Reading a Binding Site One Swap at a Time

One acidic residue stands out in this site: an aspartate on a loop, the only acid in a patch made mostly of leucines, other nonpolar residues and a few positive charges. Any binder that settles here has to cover the greasy surface and also find an answer to that lone negative charge. The target is the HPr(Ser) kinase/phosphorylase N-terminal domain-containing protein from Clostridiales bacterium, and the binder is a minibinder of 82 residues. Nothing here has been tested at the bench: the structures and the effects on binding are all model predictions.

Target sequence: MTVNKAINSLSLEIINLTDGDRNIDGGYTGDLLSWVMGKAFYGDAWITIMSNVNILAVSSLLDFSCIILAENVEISDELKAMAAQKGINLLRSEKSSYTLCTELGKLL
Starting binder sequence: HPGDMTPAEVAAMVRRVVEAYMAENPRASREQALGVVVAYISDLLSDLSRAERYAFVDRHRGTILSATKETVAEVKRRKGLN

The predicted pose of the binder on its target:
């Protein structure tokens, strides 16, 4: 399962796409950086409603396959620009975190 | 160099980052402080390969989390904020 295939299967909005061929090796959902830092693994697709720039630092550090922003959360111009600068696949959906986890889990 | 840092050196670095941040942000939450620490470490490791960054994180994840939590609590205690 690649980021490109997940985008197509889940109808994800592309905010920034640097590497659509990146493999999705798992998933993690969480809205606290401390839990994400303690539990998520490299290659995870990270489903979250957090849209501050620190999510990009976490993704760079843990090397996620992508970030999927749930519930159509607002995205600042700064977040979009920094995702491009850091080479992070940043995606958005109107679906809830629960729905995204359920649908992504069927594809993995 | 980051690849050679011991747990004690990582904890000391995290403490310095949290203390510097909280000097300007005395009511910061643990989550806010952790975000700053992660941003700092992400920049520190920016020249390393993916494998090297993951080795660092695998080795020091617990230390990063515990040192952040403990330093925030200590700073707030010293300032009478909790």
């Amino acid at each position: 399962m690649t980021v490109n295939k997940a985008i197509n299967s889940l109808s994800l909005e592309i905010i920034n796409l640097t590497d659509g061929d990146r493999n999705i090796d798992g998933g993690y959902t969480g809205d606290l950086l401390s839990w994400v830092m303690g539990k998520a693994f490299y290659g995870d697709a990270w489903i979250t409603i957090m849209s501050n720039v620190n999510i990009l630092a976490v993704s760079s550090l843990l090397d996620f396959s992508c970030i999927i922003l749930a519930e159509n959360v607002e995205i600042s111009d700064e977040l979009k620009a920094m995702a491009a600068q850091k080479g992070i696949n940043l995606l958005r959906s109107e679906k809830s975190s629960y729905t995204l986890c359920t649908e992504l889990g069927k594809l993995l | 160099h980051p690849g050679d840092m011991t747990p004690a050196e990582v904890a000391a670095m995290v403490r310095r980052v949290v203390e510097a941040y909280m000097a300007e942000n005395p009511r910061a939450s643990r989550e806010q402080a952790l975000g700053v620490v992660v941003a700092y470490i992400s920049d520190l490791l920016s020249d390393l390969s993916r494998a090297e960054r993951y080795a660092f994180v695998d080795r020091h994840r617990g230390t990063i989390l515990s040192a952040t939590k403990e330093t925030v609590a200590e700073v707030k205690r010293r300032k009478g904020l909790n």

The aspartate is the target's D63. In the starting model, the binder's R50, on its third helix, forms a salt bridge with it, although R50 also sits near the target's R22, which carries the same charge. Elsewhere on helix 3, R61 hydrogen-bonds to the target's backbone at M37 and A40, Y54 packs against Y42 and L62, and V57 rests on L61. From helix 2, the binder's E31 hydrogen-bonds at L33 and S34, while L34, V38 and I41 cover nonpolar surface. Each mutant below starts from the running best, and its swaps are kept only if it becomes the new running best. Try to guess each outcome before reading the result.

What does the first mutant do, with N to Q at position 82? This residue lies in a loop at the very end of the binder, and the asparagine has no steady contact with the target.
Result: The modelled interface improves, and the swap joins the running best. Q82 makes no steady target contact either. Elsewhere, the binder's R53 gains a hydrogen bond to the backbone of S60, while R50 no longer packs on Y42. These small shifts do not clearly explain the gain.

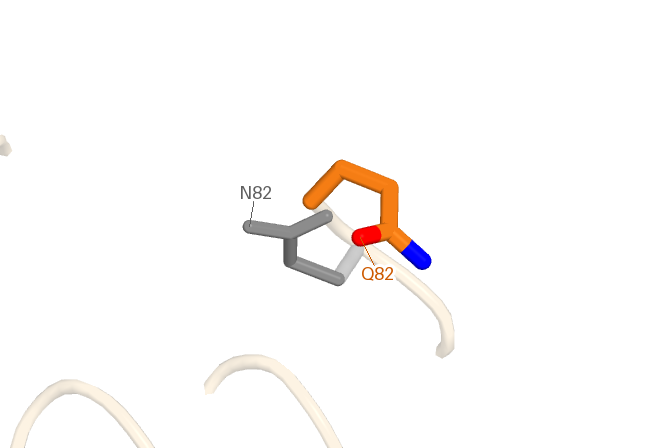
Close-up of N to Q at position 82, with the old side chain in gray and the new one in orange; target residues would be blue, but none is close enough to be drawn. Here and below, any dashes link polar atoms that lie close in one sampled model; the discussion ignores those that don't recur across predictions.

What if R becomes Y at position 61, on helix 3? The arginine's side chain hydrogen-bonds to the target's backbone at M37, G38 and A40, and it also packs on M37 and G38.
Result: The modelled interface deteriorates severely, so R61 stays. The model offers no dependable placement for Y61, and its new contacts cannot be read. A likely reason is that a bulky aromatic side chain cannot stand in for a long, flexible one that makes several hydrogen bonds.

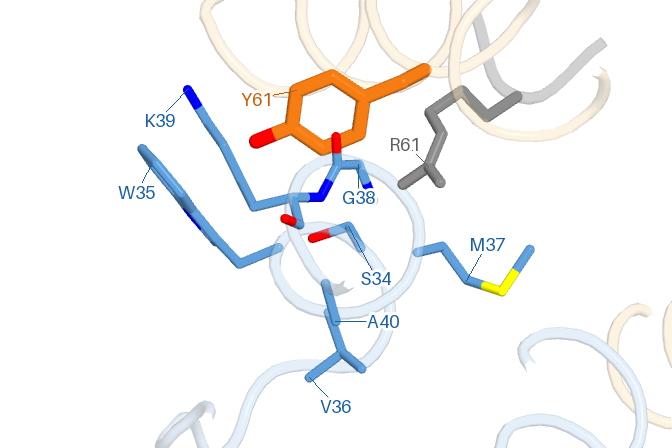
Close-up of R to Y at position 61, laid onto the earlier design's pose, with S34, W35, V36, M37, G38, K39 and A40 of the target.

Can two polar-to-greasy and greasy-to-aromatic changes work together, E to L at position 31 and L to Y at position 65? On helix 2, E31 packs on L32 and hydrogen-bonds to S34 and to the backbone of L33 and S34. On helix 3, L65 packs on S34.
Result: With both swaps in place, the modelled interface deteriorates by a wide margin, and neither is kept. No trustworthy pose emerges for either new residue. Leucine cannot make the glutamate's side-chain hydrogen bonds, which may contribute, but this pair does not show how the damage is shared.

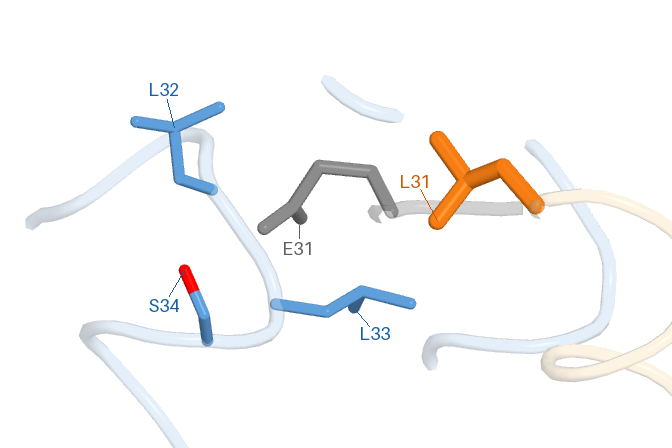
Close-up of E to L at position 31, laid onto the earlier design's pose, with L32, L33 and S34 of the target.

How does the design respond to R to S at position 50 together with L to M at position 65? R50 packs on D63 and forms the salt bridge with it, with R22 close by. L65 again packs on S34.
Result: This mutant falls far behind, its modelled interface deteriorating sharply, and the running best is unchanged. The new side chains have no reliable modelled position. Serine is too short and uncharged to replace the salt bridge, but the two swaps arrive together, so the loss cannot be assigned to either.

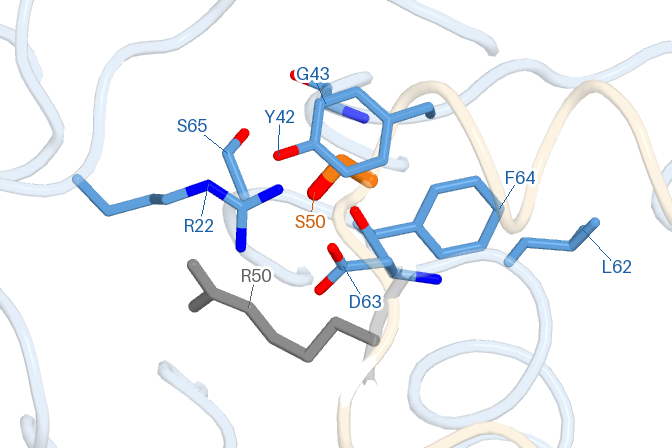
Close-up of R to S at position 50, laid onto the earlier design's pose, with R22, Y42, G43, L62, D63, F64 and S65 of the target.

Position 61 comes up again: what follows from R to G? The arginine still hydrogen-bonds to the backbone of M37, G38 and A40 and packs on M37 and G38.
Result: Again the modelled interface deteriorates heavily, and the swap is dropped. The prediction gives no firm arrangement from which to read contacts. Glycine has no side chain to reach across to the target, which probably accounts for at least part of the loss.

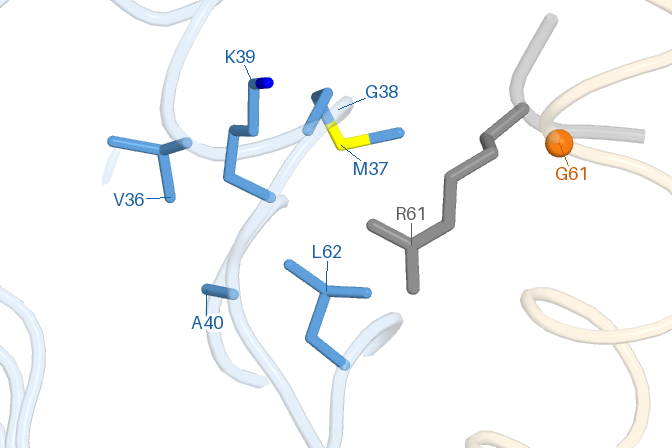
Close-up of R to G at position 61, laid onto the earlier design's pose, with V36, M37, G38, K39, A40 and L62 of the target.

What happens when E becomes R at position 31 and R becomes K at position 53? E31 packs on L32 and hydrogen-bonds to S34 and to the backbone of L33 and S34. R53, on helix 3, hydrogen-bonds to the backbone of S60.
Result: A large setback: the modelled interface deteriorates, and both swaps are discarded. R31 only grazes L33, M50 and N52, and K53 has little more than a passing touch on S60. The binder's I41 also loses its packing on L61, and R61 its hydrogen bond at G38. Reversing the charge at position 31 may be unsuited to the glutamate's place, though the pair leaves the blame undivided.

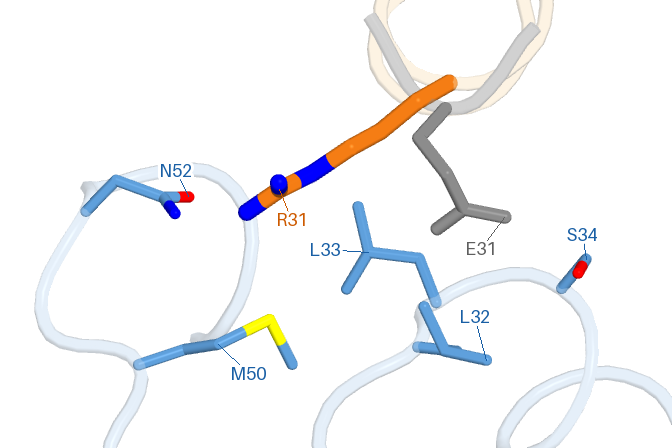
Close-up of E to R at position 31, with L32, L33, S34, M50 and N52 of the target.

What does S to D at position 42 bring? This helix 2 residue packs on A57 and L61 as a serine.
Result: The modelled interface improves, and D42 enters the running best. The aspartate keeps the packing on A57 and L61 and adds a hydrogen bond to S60 and a salt bridge with K86. E31 also packs on L33 now, while R53 loses its hydrogen bond to S60. The likely reason is reach: the longer polar side chain finds partners that the short serine does not.

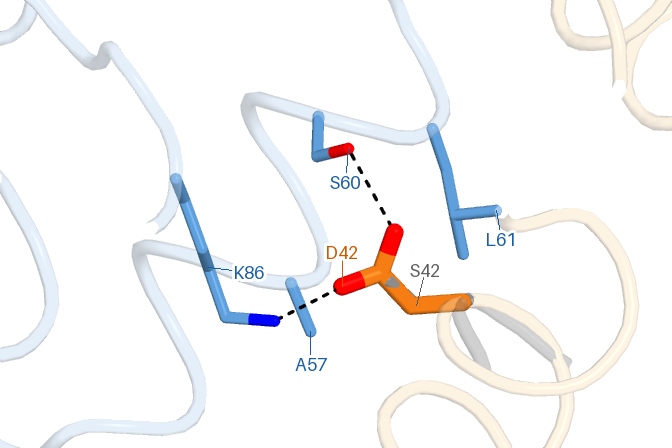
Close-up of S to D at position 42, with A57, S60, L61 and K86 of the target.

Would nonpolar side chains do at two polar positions, with D to M at position 42 and R to I at position 61? D42 packs on A57 and L61, hydrogen-bonds to S60 and pairs with K86. R61 packs on G38 and hydrogen-bonds to the backbone of M37, G38 and A40.
Result: The modelled interface deteriorates drastically, and D42 and R61 both remain. Neither replacement settles into a position the model can vouch for. Methionine and isoleucine cannot make the side-chain hydrogen bonds being removed, a plausible cause, but the two effects are not separated.

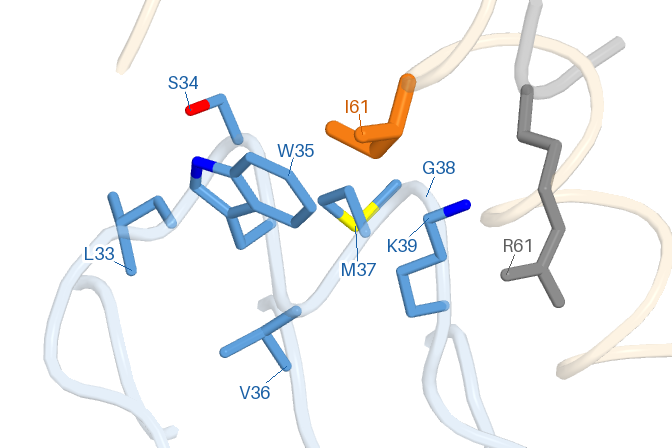
Close-up of R to I at position 61, laid onto the earlier design's pose, with L33, S34, W35, V36, M37, G38 and K39 of the target.

Does a larger residue help on helix 3, with V to Y at position 57? The valine packs on L61.
Result: The modelled interface deteriorates, plainly though not drastically, and V57 is retained. The tyrosine actually gains contacts: it packs on M37, L61 and L62 and hydrogen-bonds to the backbone of M37. The binder's L34 also reaches M37, but V38 loses its packing on L61. Perhaps the bulky ring disturbs the packing around it, at a cost greater than its own contacts repay.

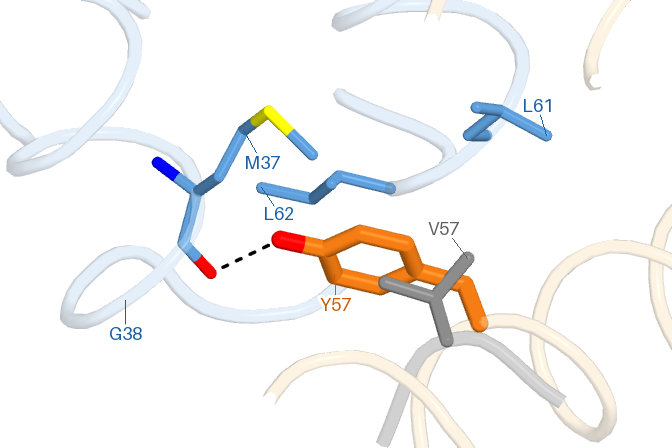
Close-up of V to Y at position 57, with M37, G38, L61 and L62 of the target.

Is the charge needed at position 42, or will D to N do? The aspartate packs on A57 and L61, hydrogen-bonds to S60 and forms the salt bridge with K86.
Result: There is next to no change in the modelled interface, and the running best keeps D42. N42 packs on L61, and its side chain hydrogen-bonds to the backbone of A57 and L61. R53 regains its hydrogen bond to the backbone of S60. The neutral side chain is still polar and much the same size, so its new hydrogen bonds may offset the lost salt bridge.

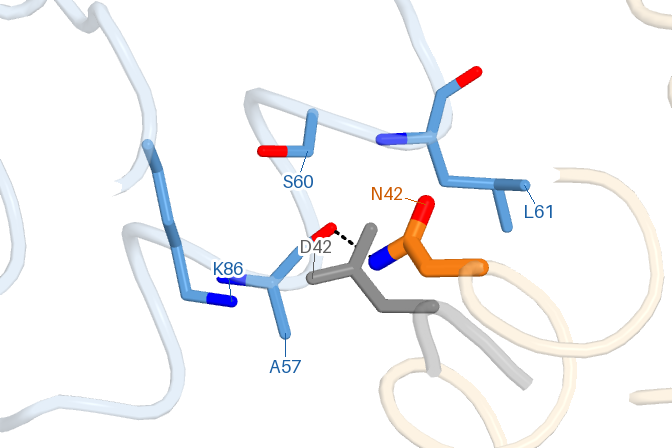
Close-up of D to N at position 42, with A57, S60, L61 and K86 of the target.

What comes of E to M at position 31 combined with Y to L at position 54? E31 packs on L32 and L33 and hydrogen-bonds to S34 and to the backbone of L33 and S34. Y54, on helix 3, packs on Y42.
Result: Here the modelled interface deteriorates greatly, so both old residues stay. M31 packs on L33 and S34, and L54 packs on Y42 and D63. Packing survives at both positions, but methionine cannot supply the glutamate's side-chain hydrogen bonds, a possible reason for the drop. The share due to position 54 is unknown.

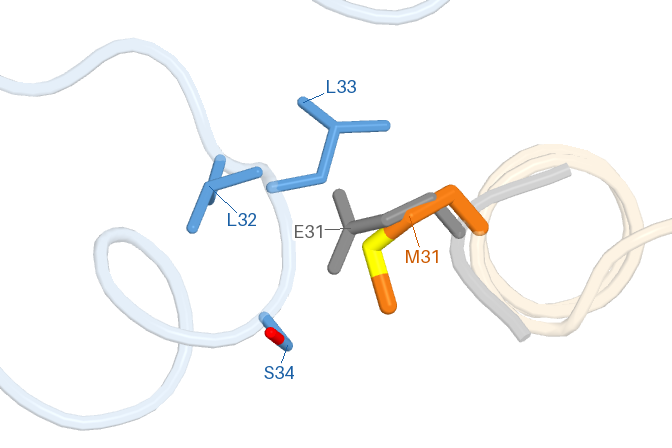
Close-up of E to M at position 31, with L32, L33 and S34 of the target.

What if R becomes V at position 50, with nothing else altered? The arginine packs on D63 and forms a salt bridge with it, while lying close to the like-charged R22.
Result: The modelled interface holds level, and R50 remains in the running best. V50 still packs on D63 but has no charge to offer it. Valine also removes the awkward closeness to R22, so a loss and a relief may roughly cancel.

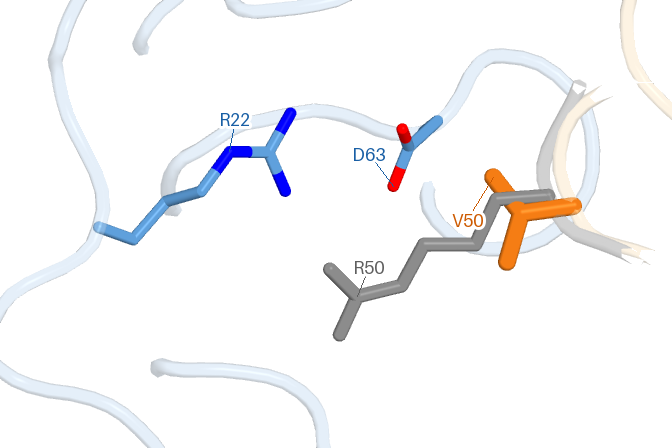
Close-up of R to V at position 50, with R22 and D63 of the target.

Does K to R at position 69 register at all? This lysine, further along helix 3, has no steady contact with the target.
Result: No real difference appears in the modelled interface, and K69 is kept. R69 finds no steady contact either. One positive charge replaces another away from the target, which fits the quiet outcome.

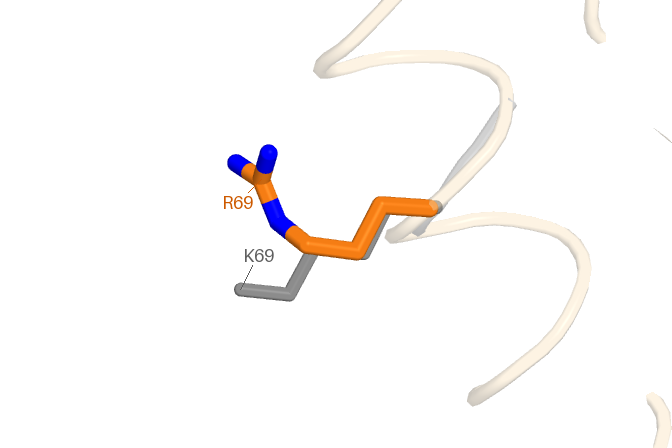
Close-up of K to R at position 69, where no target residue is close enough to be drawn.

Can more polar groups serve the interface, through G to N at position 35 and L to Q at position 65? G35, on helix 2, makes only slight contact with L33 and N54. L65 packs on S34.
Result: The modelled interface deteriorates by a large amount, and neither swap is carried forward. Yet contacts are added. N35 packs on L33 and N54 and hydrogen-bonds to N54 through both its side chain and its backbone, and Q65 packs on S34 and hydrogen-bonds to its backbone. V38 loses its packing on L61. The contacts do not explain so large a fall, and the pair hides which swap matters more.

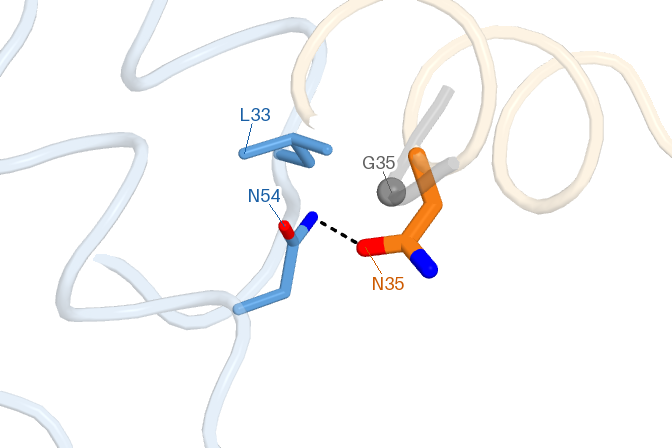
Close-up of G to N at position 35, with L33 and N54 of the target.

Will a different positive residue serve at position 61, with R to K? The arginine packs on G38 and hydrogen-bonds to the backbone of M37, G38 and A40.
Result: The modelled interface is essentially unmoved, and the running best keeps its arginine. K61 makes only light contact with M37, G38 and A40, so the contacts alone do not show why it is tolerated. Lysine does share arginine's length, flexibility and positive charge, and these may be enough.

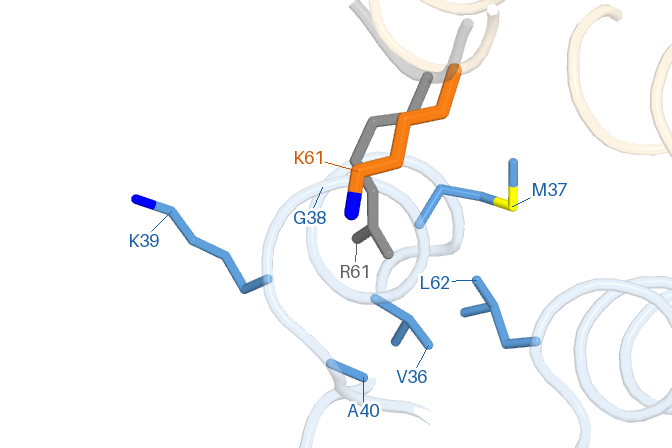
Close-up of R to K at position 61, with V36, M37, G38, K39, A40 and L62 of the target.

What does D to Q at position 43 change? This helix 2 aspartate has only a marginal contact with K86.
Result: The modelled interface stays about where it was, and D43 is retained. Q43 has no steady contact with the target. The aspartate had little hold on K86 to begin with, so little is likely to be lost.

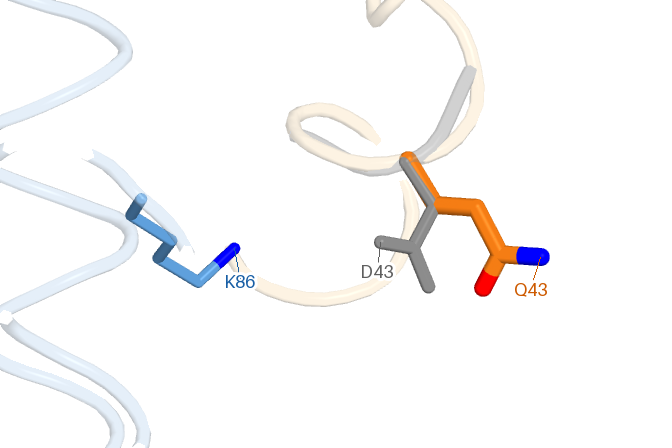
Close-up of D to Q at position 43, with K86 of the target.

How does L to Y at position 65 fare alone? The leucine packs on S34 from helix 3.
Result: The modelled interface deteriorates, a clear loss but not an extreme one, and L65 stays. Y65 still packs on S34, but the neighbouring R61 loses its hydrogen bond to the backbone of G38. The larger aromatic ring may crowd this part of the interface.

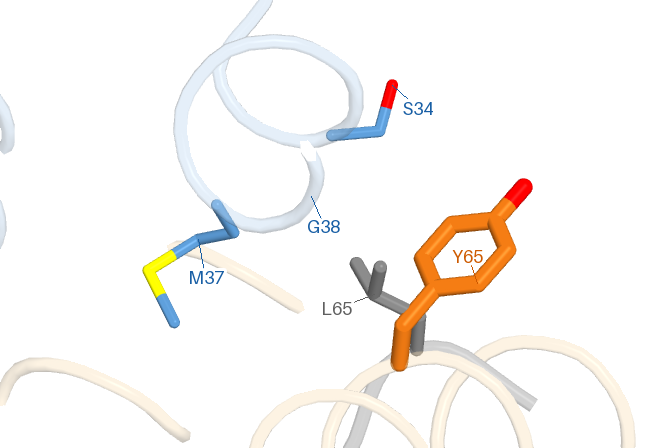
Close-up of L to Y at position 65, with S34, M37 and G38 of the target.

What do R to Y at position 30 and Y to H at position 54 do together? R30, on helix 2, has no steady target contact, and Y54 packs on Y42.
Result: The modelled interface improves, and both swaps enter the running best. Y30 now packs on S34. H54 packs on Y42 and D63 and hydrogen-bonds to D63, while E31 loses its packing on L33. Histidine's polar ring can both pack and hydrogen-bond, which may suit a spot beside a tyrosine and an acid, but the gain belongs to the pair.

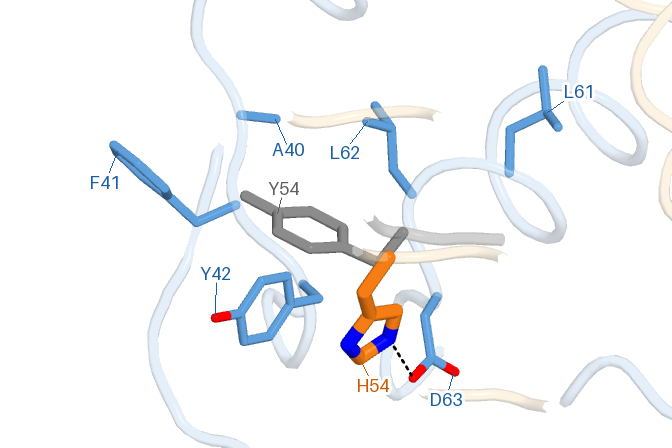
Close-up of Y to H at position 54, with A40, F41, Y42, L61, L62 and D63 of the target.

The last mutant is the best overall. It carries Y30, D42, H54 and Q82, and its modelled interface is far better than the starting design's.

Final binder sequence: HPGDMTPAEVAAMVRRVVEAYMAENPRASYEQALGVVVAYIDDLLSDLSRAERHAFVDRHRGTILSATKETVAEVKRRKGLQ

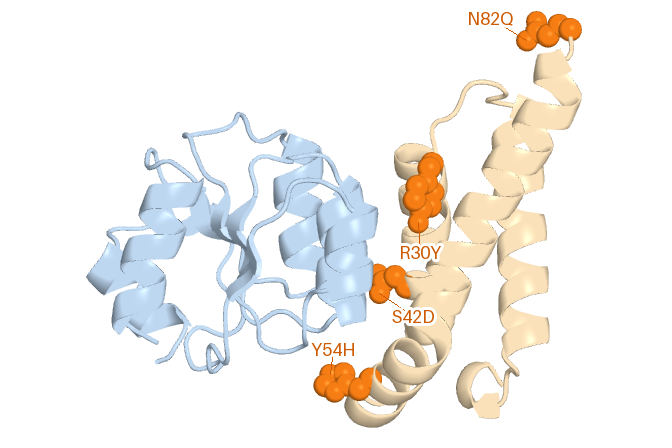
The whole final complex, with the target in pale blue, the binder in pale orange, and the side chains that differ from the start as orange spheres.

What does this target want from a binder? The predictions favor a long, flexible, positively charged side chain at position 61, facing the backbone around M37 to A40: arginine and lysine rank alike, while glycine and tyrosine fail badly. At position 42, near S60 and K86, they favor a polar side chain of aspartate's size. Asparagine does as well as aspartate, so the charge itself does not seem essential.

Glutamate looks like the safe choice at position 31, beside L33 and S34. Leucine, arginine and methionine all accompany large losses there, though always with a second swap. Leucine at 65 and valine at 57 are also favored, since tyrosine alone is worse at either place. Methionine and glutamine at 65 appear only in poor pairs. L34, V38 and I41 cover nonpolar surface in the final model, but no swap tests them.

For D63, the final model uses both R50 and H54. Valine at 50 ranks level with arginine, so the salt bridge is not clearly required, and the value of H54 cannot be separated from that of Y30. Positions 43 and 69 tolerate the single swaps tried, and the benefit of Q82 remains unexplained.

The habits to avoid are forcing large rings into 57 or 65, cutting away the long side chain at 61, and judging a swap by its number of contacts: Y57 gains several and still ranks worse.